# Fitting a nanobody to ribosomal protein uS17

This site on archaeal uS17, a protein of the small ribosomal subunit, mixes greasy and charged side chains across strands and loops. A binder must fit that uneven surface while compensating any polar group it takes out of water. All structures and outcomes here are computed, not measured.

Target sequence: MTRDIGIDVPEPSKECNDVHCPFHGKLSVRGQILVGTVISAKMDKSVVIERRYEKMVSKYQRYEKRRSIMHVHNPPCINAKVGDVVTVAECRPLSKTKSFVVIQSEGVQK

Starting nanobody: QWQLVESGGGLVQAGGSLRLSCTASGFDLRFFANGWYRQTAGNEREWVAAILTVKGKMYADSVKGRFTISRDNAKNTVYLQMNSLKPEDTAVYYCAAAQNISGNRLTNIYYWGQGTPVTVSS

This is the structural model for those sequences.
């Protein structure tokens, strides 16, 4: 059955058998919760998301818009797609590059 | 270039309703965590509500069931619908956009609005 992950987001409507799913597997989430946009979904159970932020560049005394990417676990019950806006939560490292997991996905609105 | 502008504050009788709006210019709200804070004189800003996605919404216990946060991505605007208002809700309300949420609070806040005062009379 679906686990309570300790974050107030809707449960996924589908079930899955992924041990790294925070809802249907054994993965615990805690720490940072981030919003990003999926820019790649080419690997199994993984997505690449883009996050935008601004950084003060003190040499020029102005803010610059910046982007970063991160690799995130994509449970099958959520199965986020390119273009989706996703909420991701911090977890233990799942690989050298993945320490976040998708906990909610919304499709791109027109 | 980048800013948040609040509107919709004012004077209202206890039990009444107000809808606050916060429109972003220069950036797209859907790529950030958004939220509302409020501040009474002599106190720190108090978290009220946060929205991550259309369905990912969080509320302080003191407003749960009375306030609703929402976002209209086409208008680049976040709203706070405040119902069943109490005199204790009197405050200046601030809109914020942040990179993260941790512990139900916005963290790494990039943008604050100027604030919109709300007064609830008894």
């Amino acid at each position: 059955m679906t686990r309570d992950i300790g974050i107030d987001v809707p449960e996924p409507s589908k079930e899955c058998n992924d041990v790294h799913c925070p809802f249907h597997g054994k993965l615990s989430v805690r720490g940072q919760i981030l919003v990003g946009t999926v820019i790649s979904a080419k690997m199994d159970k993984s997505v690449v998301i883009e996050r935008r932020y601004e950084k003060m560049v003190s040499k020029y005394q102005r803010y610059e818009k910046r982007r970063s990417i991160m690799h995130v676990h994509n449970p099958p019950c959520i199965n986020a797609k390119v273009g989706d806006v996703v909420t991701v939560a911090e977890c233990r490292p799942l690989s050298k590059t993945k320490s976040f997991v998708v906990i909610q996905s919304e499709g791109v609105q027109k | 270039q980048w800013q948040l502008v609040e509107s919709g504050g004012g004077l209202v009788q206890a039990g009444g309703s107000l809808r606050l709006s916060c429109t972003a210019s220069g950036f797209d709200l859907r790529f950030f965590a958004n939220g509302w804070y409020r501040q009474t004189a002599g106190n720190e800003r108090e978290w009220v509500a946060a929205i991550l996605t259309v369905k990912g919404k969080m509320y302080a216990d003191s407003v749960k069931g009375r306030f609703t946060i929402s976002r209209d991505n086409a208008k680049n605007t976040v709203y706070l619908q405040m119902n069943s208002l109490k005199p204790e809700d009197t405050a200046v309300y601030y809109c914020a956009a942040a990179q993260n949420i941790s512990g139900n609070r916005l963290t790494n806040i990039y943008y604050w609005g100027q604030g919109t005062p709300v007064t609830v009379s008894s």

Each variant is made from the running best, initially this nanobody, and ranked against it. Mutations are always in the binder, and numbering is sequential along each chain rather than following an antibody scheme.

## The binder's three CDR loops

Does the variant with arginine in place of Val54 show enhanced affinity over the running best?

Prediction: No, diminished. This CDR2 mutation trades a small hydrophobic side chain for a long, positive one. Neither design is placed reliably on the target, so contacts cannot say why.

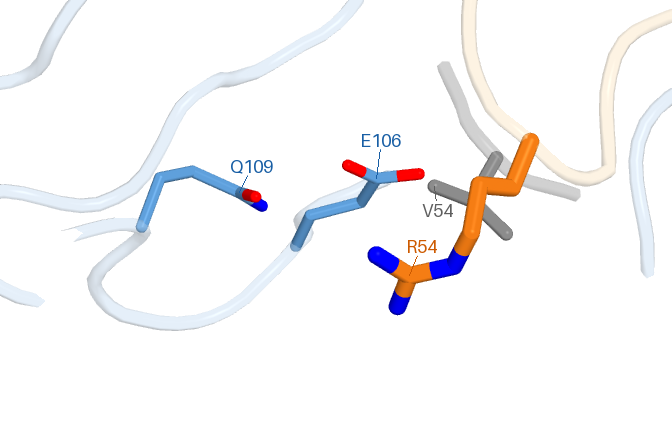
Arginine (orange) in place of Val54 (gray), with target Glu106 and Gln109 (blue). Dashes in these pictures mark polar contacts in a single prediction; the description keeps to bonds found in a majority of the models.

Would glutamine in place of Ser102 give me a better binder?

Prediction: No, an equivalent one. The CDR3 side chain lengthens but stays polar, and the binding arrangement remains uncertain.

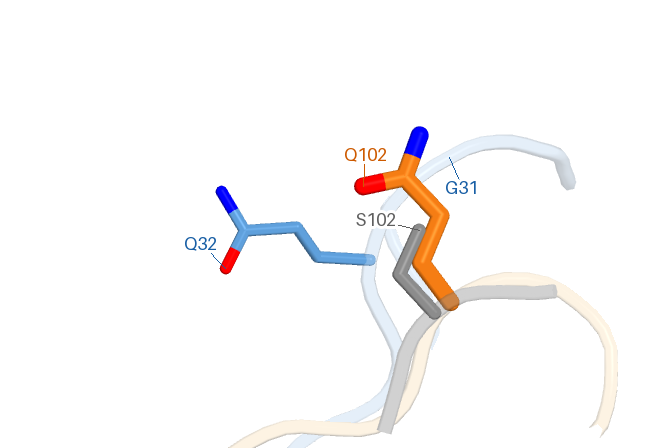
Glutamine in place of Ser102, with target Gly31 and Gln32.

Would aspartate in place of Phe31 hurt how this binder sticks?

Prediction: Yes, it is expected to hurt. CDR1 exchanges an aromatic ring for a negative charge, with no dependable contacts to interpret.

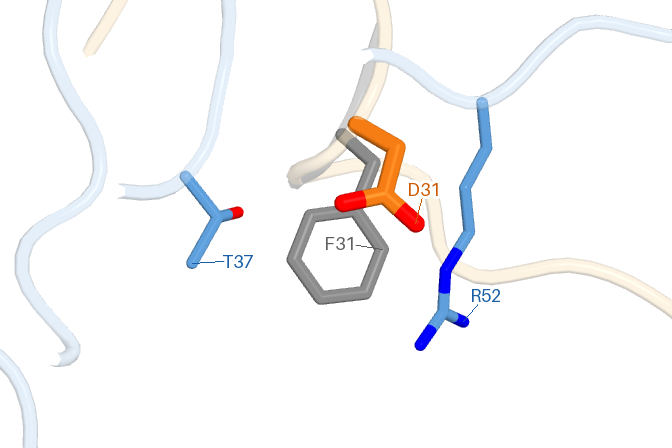
Aspartate in place of Phe31, with target Thr37 and Arg52.

How does serine in place of Ile101 affect complex formation?

Prediction: Complex formation is disfavoured. CDR3 gives up hydrophobic bulk, but the models do not settle what it touches.

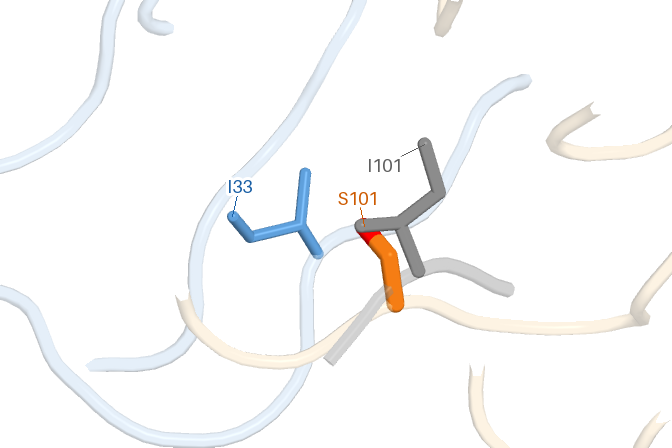
Serine in place of Ile101, with target Ile33.

Does tryptophan in place of Phe32 enhance affinity?

Prediction: No, it is comparable. A larger aromatic ring in CDR1 leaves the binder's position unresolved.

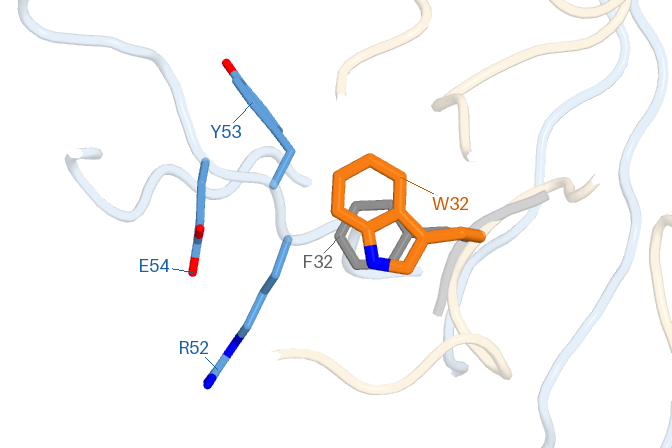
Tryptophan in place of Phe32, with target Arg52, Tyr53 and Glu54.

Would glutamine in place of Phe31, with glutamate in place of Ile101, make a better binder?

Prediction: No, a worse one. Both positions lose hydrophobic character, a change also disfavoured at each separately. No trustworthy contacts explain it.

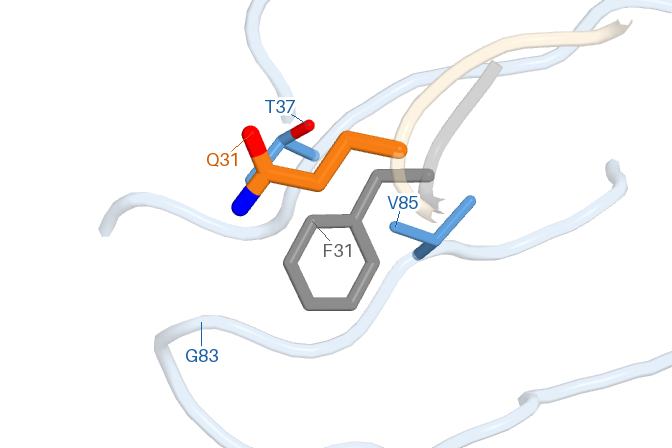
Glutamine in place of Phe31, with the old binder overlaid on the new pose and target Thr37, Gly83 and Val85.

Would leucine in place of Tyr110 hurt binding?

Prediction: No, likely no real effect. CDR3 loses a ring and its hydroxyl, and the docking stays ambiguous.

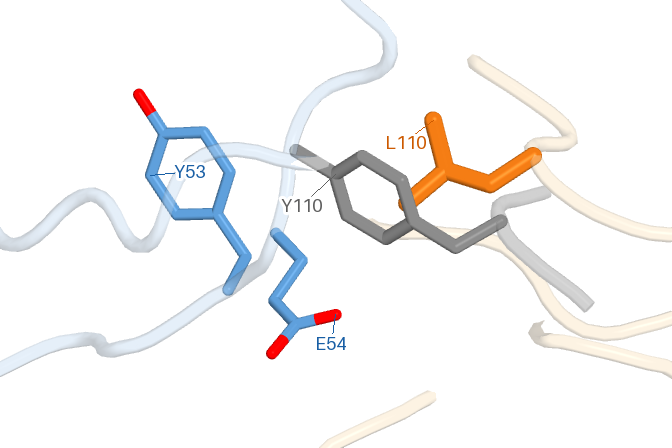
Leucine in place of Tyr110, with target Tyr53 and Glu54.

What does threonine in place of Arg30 do to complex formation?

Prediction: It disfavours the complex. CDR1 loses reach and a positive charge, though no partner for either side chain can be assigned reliably.

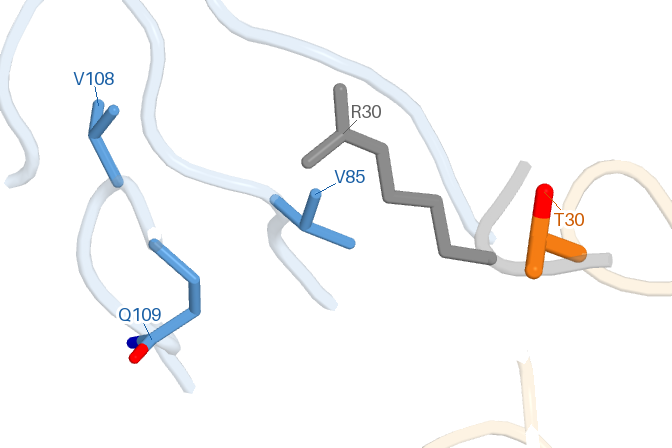
Threonine in place of Arg30, with target Val85, Val108 and Gln109.

Does serine in place of Gln99, with phenylalanine in place of Tyr111, enhance affinity?

Prediction: No, it is diminished. One CDR3 side chain shortens and another loses its hydroxyl. The geometry is too uncertain to blame either, and the starting nanobody remains the running best.

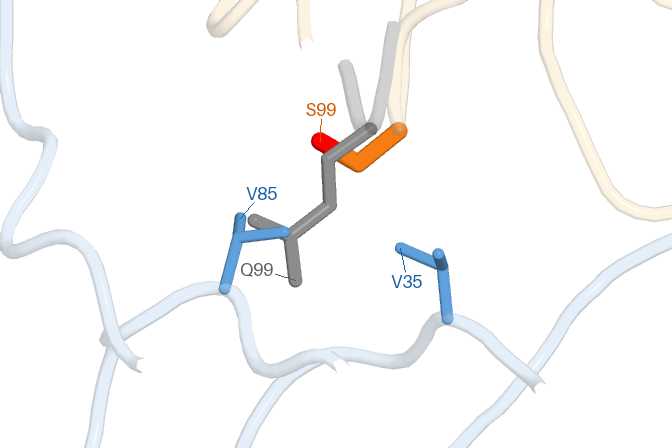
Serine in place of Gln99, with the old binder overlaid on the new pose and target Val35 and Val85.

Would leucine in place of Phe31, with glycine in place of Asn100, give me a better binder?

Prediction: Yes, a far better one. The previously unsettled binder now has a defined position. Leu31 rests against target Val85, while Gly100 just grazes target Ile33 and Leu34. Leucine may suit the greasy valine, and glycine may let CDR3 approach the strand, but their contributions cannot be separated. Both mutations enter the running best.

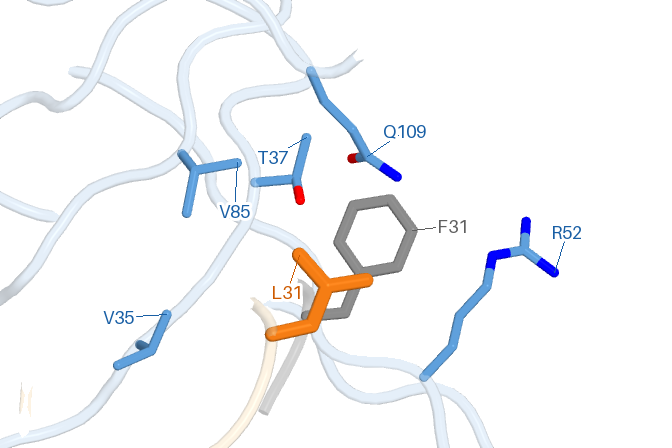
Leucine in place of Phe31, with target Val35, Thr37 and Val85.

## CDR2 and the surface around it

Would aspartate in place of Leu52 hurt how the binder sticks?

Prediction: Yes, severely. Leu52 lies against target Ile33 and Thr87, whereas the aspartate variant has no reliable placement. A carboxylate probably pays heavily for leaving water to face this largely nonpolar patch. Leu52 stays.

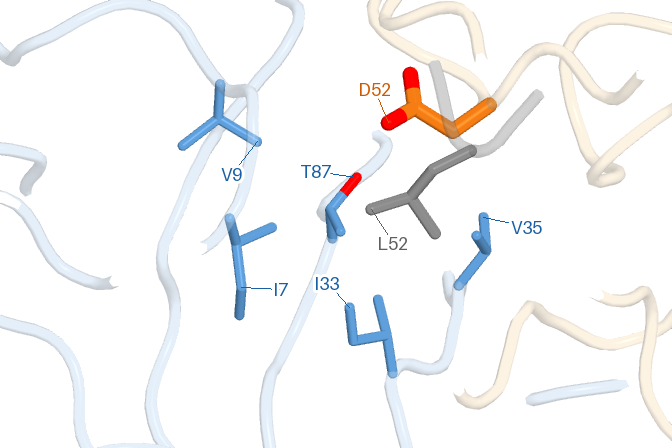
Aspartate in place of Leu52, with target Ile33, Val35 and Thr87.

How does isoleucine in place of Gly56 affect complex formation?

Prediction: Complex formation is favoured. Gly56 only brushes target Asp8, while Ile56 packs against target Ile7. Binder Leu52 adds contacts with target Leu34 and Val35, and binder Lys55 shifts from target Pro10 to Asp8. Broader hydrophobic contact plausibly explains the gain, and Ile56 is carried forward.

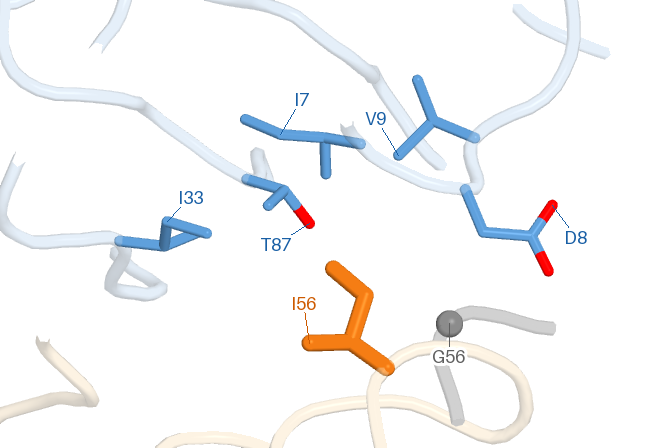
Isoleucine in place of Gly56, with target Ile7, Asp8 and Val9.

Does tryptophan in place of Leu31, with tyrosine in place of Lys55, enhance affinity?

Prediction: No, it is diminished. Trp31 meets target Val85 as leucine does, while Tyr55 trades target Asp8 for Pro10 and Gln104. Binder Ile56 gains target Val9, but binder Gln99 loses target Leu34. The cost could come from tryptophan's bulk or the missing positive charge near Asp8. Neither mutation is kept.

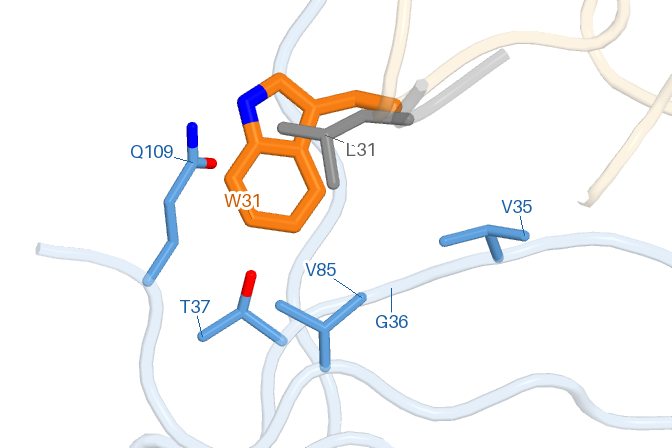
Tryptophan in place of Leu31, with target Val35, Thr37 and Val85.

## CDR3 and the target strand

Would proline in place of Ile101 make a better binder?

Prediction: No, a far worse one. Ile101 forms a backbone-to-backbone hydrogen bond with target Ile33, while the Pro101 backbone bonds to target Gln32 instead. Packing also disappears between binder Leu52 and target Leu34, and between binder Thr107 and target Gln32. Proline lacks an amide hydrogen and restricts the backbone, which probably spoils the pairing. Ile101 stays.

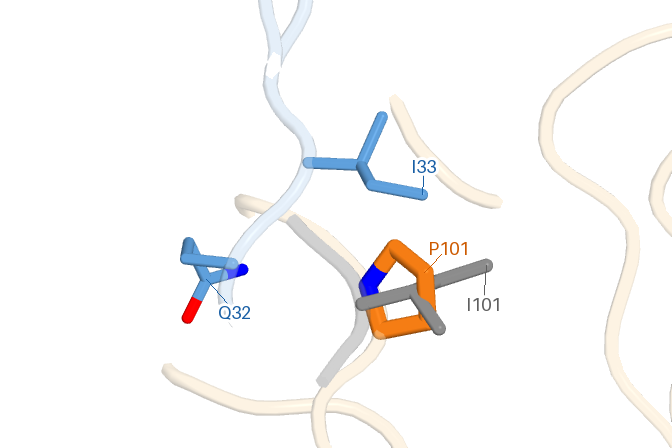
Proline in place of Ile101, with target Gln32 and Ile33.

Would asparagine in place of Leu31, with serine in place of Gly100, hurt binding?

Prediction: Yes, it is expected to hurt. Asn31 gives up target Val85 and scarcely reaches Val35. Ser100 turns glycine's light contacts into a hydrogen bond with target Gln32 and packing against Leu34. However, binder Thr107 loses its own hydrogen bond to Gln32, and binder Phe32 and Gln99 lose target Tyr53 and Leu34, respectively. The new contacts apparently fail to repay the losses, and the running best stands.

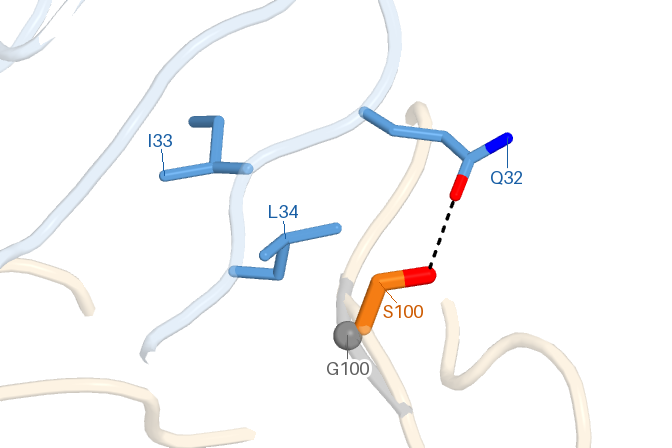
Serine in place of Gly100, with target Gln32, Ile33 and Leu34.

## The target's terminal segments

What does arginine in place of Lys55 do to complex formation?

Prediction: It favours the complex. Lysine lies against target Asp8, while arginine forms a salt bridge with it and extends along Val9 and Pro10. The charge is unchanged, so arginine's reach and broad, flat tip probably matter. Binder Gln99 loses contact with target Leu34, yet this variant becomes the running best.

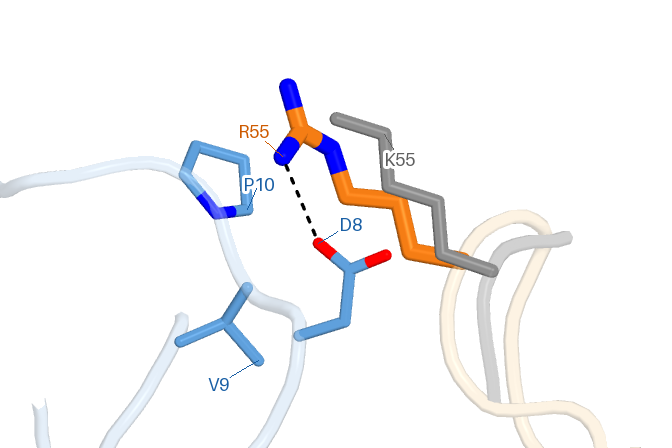
Arginine in place of Lys55, with target Asp8, Val9 and Pro10.

Does glutamate in place of Thr53, with tyrosine in place of Arg55, enhance affinity?

Prediction: No, it is diminished. Thr53 only skims the target, whereas Glu53 brings a negative charge near target Glu106. Tyr55 keeps target Pro10 but loses Val9 and the Asp8 salt bridge. Repulsion, lost attraction or both may outweigh binder Gln99 regaining target Leu34. Neither mutation is kept.

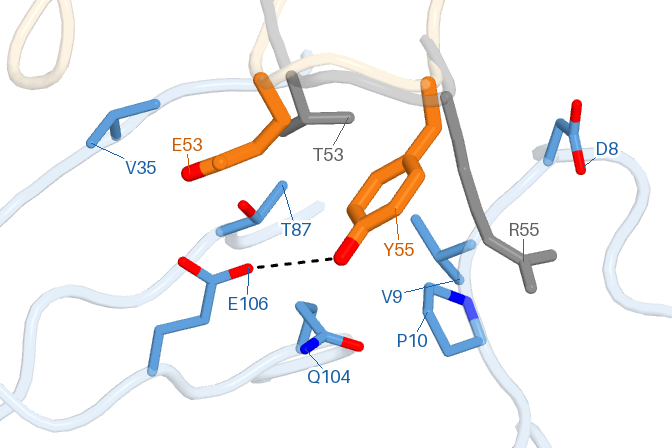
Glutamate in place of Thr53 and tyrosine in place of Arg55, with target Asp8, Pro10 and Glu106.

Would glutamine in place of Arg30, with asparagine in place of Ile56, give me a better binder?

Prediction: No, a far worse one. Where Arg30 makes only glancing contacts, Gln30 meets target Val108 and hydrogen-bonds to the Gln109 backbone. Asn56 exchanges packing against target Ile7 and Val9 for a hydrogen bond to the Asp8 backbone. Binder Gln99 regains target Leu34, but binder Leu52 loses it, and binder Thr107 stops packing against target Gln32. Lost hydrophobic contact is a plausible cause, though neither mutation is tested alone. Both are dropped.

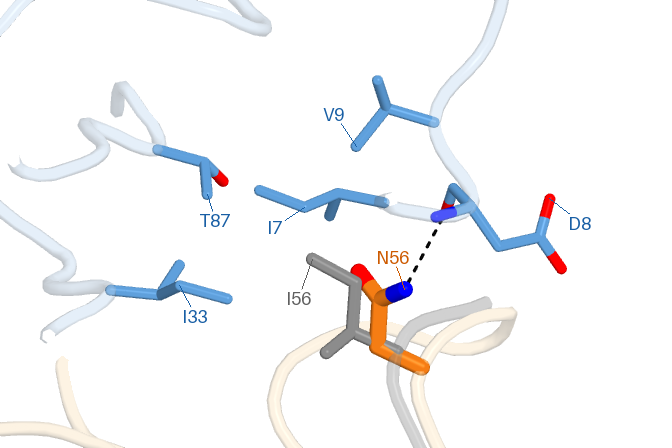
Asparagine in place of Ile56, with target Ile7, Asp8 and Val9.

## The whole interface

The best design overall carries Leu31, Arg55, Ile56 and Gly100. It ranks far above the start, and its interface is modelled with confidence.

Final sequence: QWQLVESGGGLVQAGGSLRLSCTASGFDLRLFANGWYRQTAGNEREWVAAILTVRIKMYADSVKGRFTISRDNAKNTVYLQMNSLKPEDTAVYYCAAAQGISGNRLTNIYYWGQGTPVTVSS

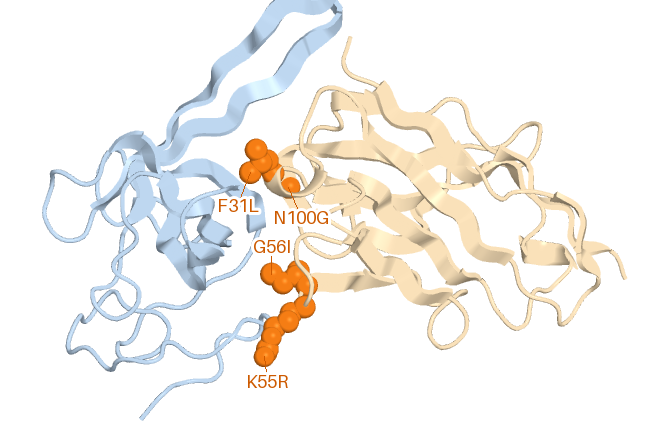
The final complex, with the target pale blue, the binder pale orange and side chains that differ from the start as orange spheres.

The predictions favour aliphatic binder side chains on the target's greasy patches: Leu52 against Ile33, Leu34 and Val35, and Ile56 against Ile7 and Val9. Beside them, they favour arginine at position 55, paired with target Asp8. Leu31 against target Val85 and a compact Gly100 are favoured as a pair, and position 101 does best with a backbone able to bond to target Ile33.

Other modelled contacts complete the interface. Binder Trp2, Phe32 and Tyr110 gather around target Tyr53, binder Trp2 and Tyr111 hydrogen-bond to target Glu54, and binder Thr107 bonds to target Gln32.

The predictions argue against aspartate at binder positions 31 and 52, and against proline or serine at 101. Paired mutations suggest, less firmly, avoiding an acid near target Glu106, tyrosine at binder position 55, and hydrogen bonds gained at the expense of hydrophobic packing.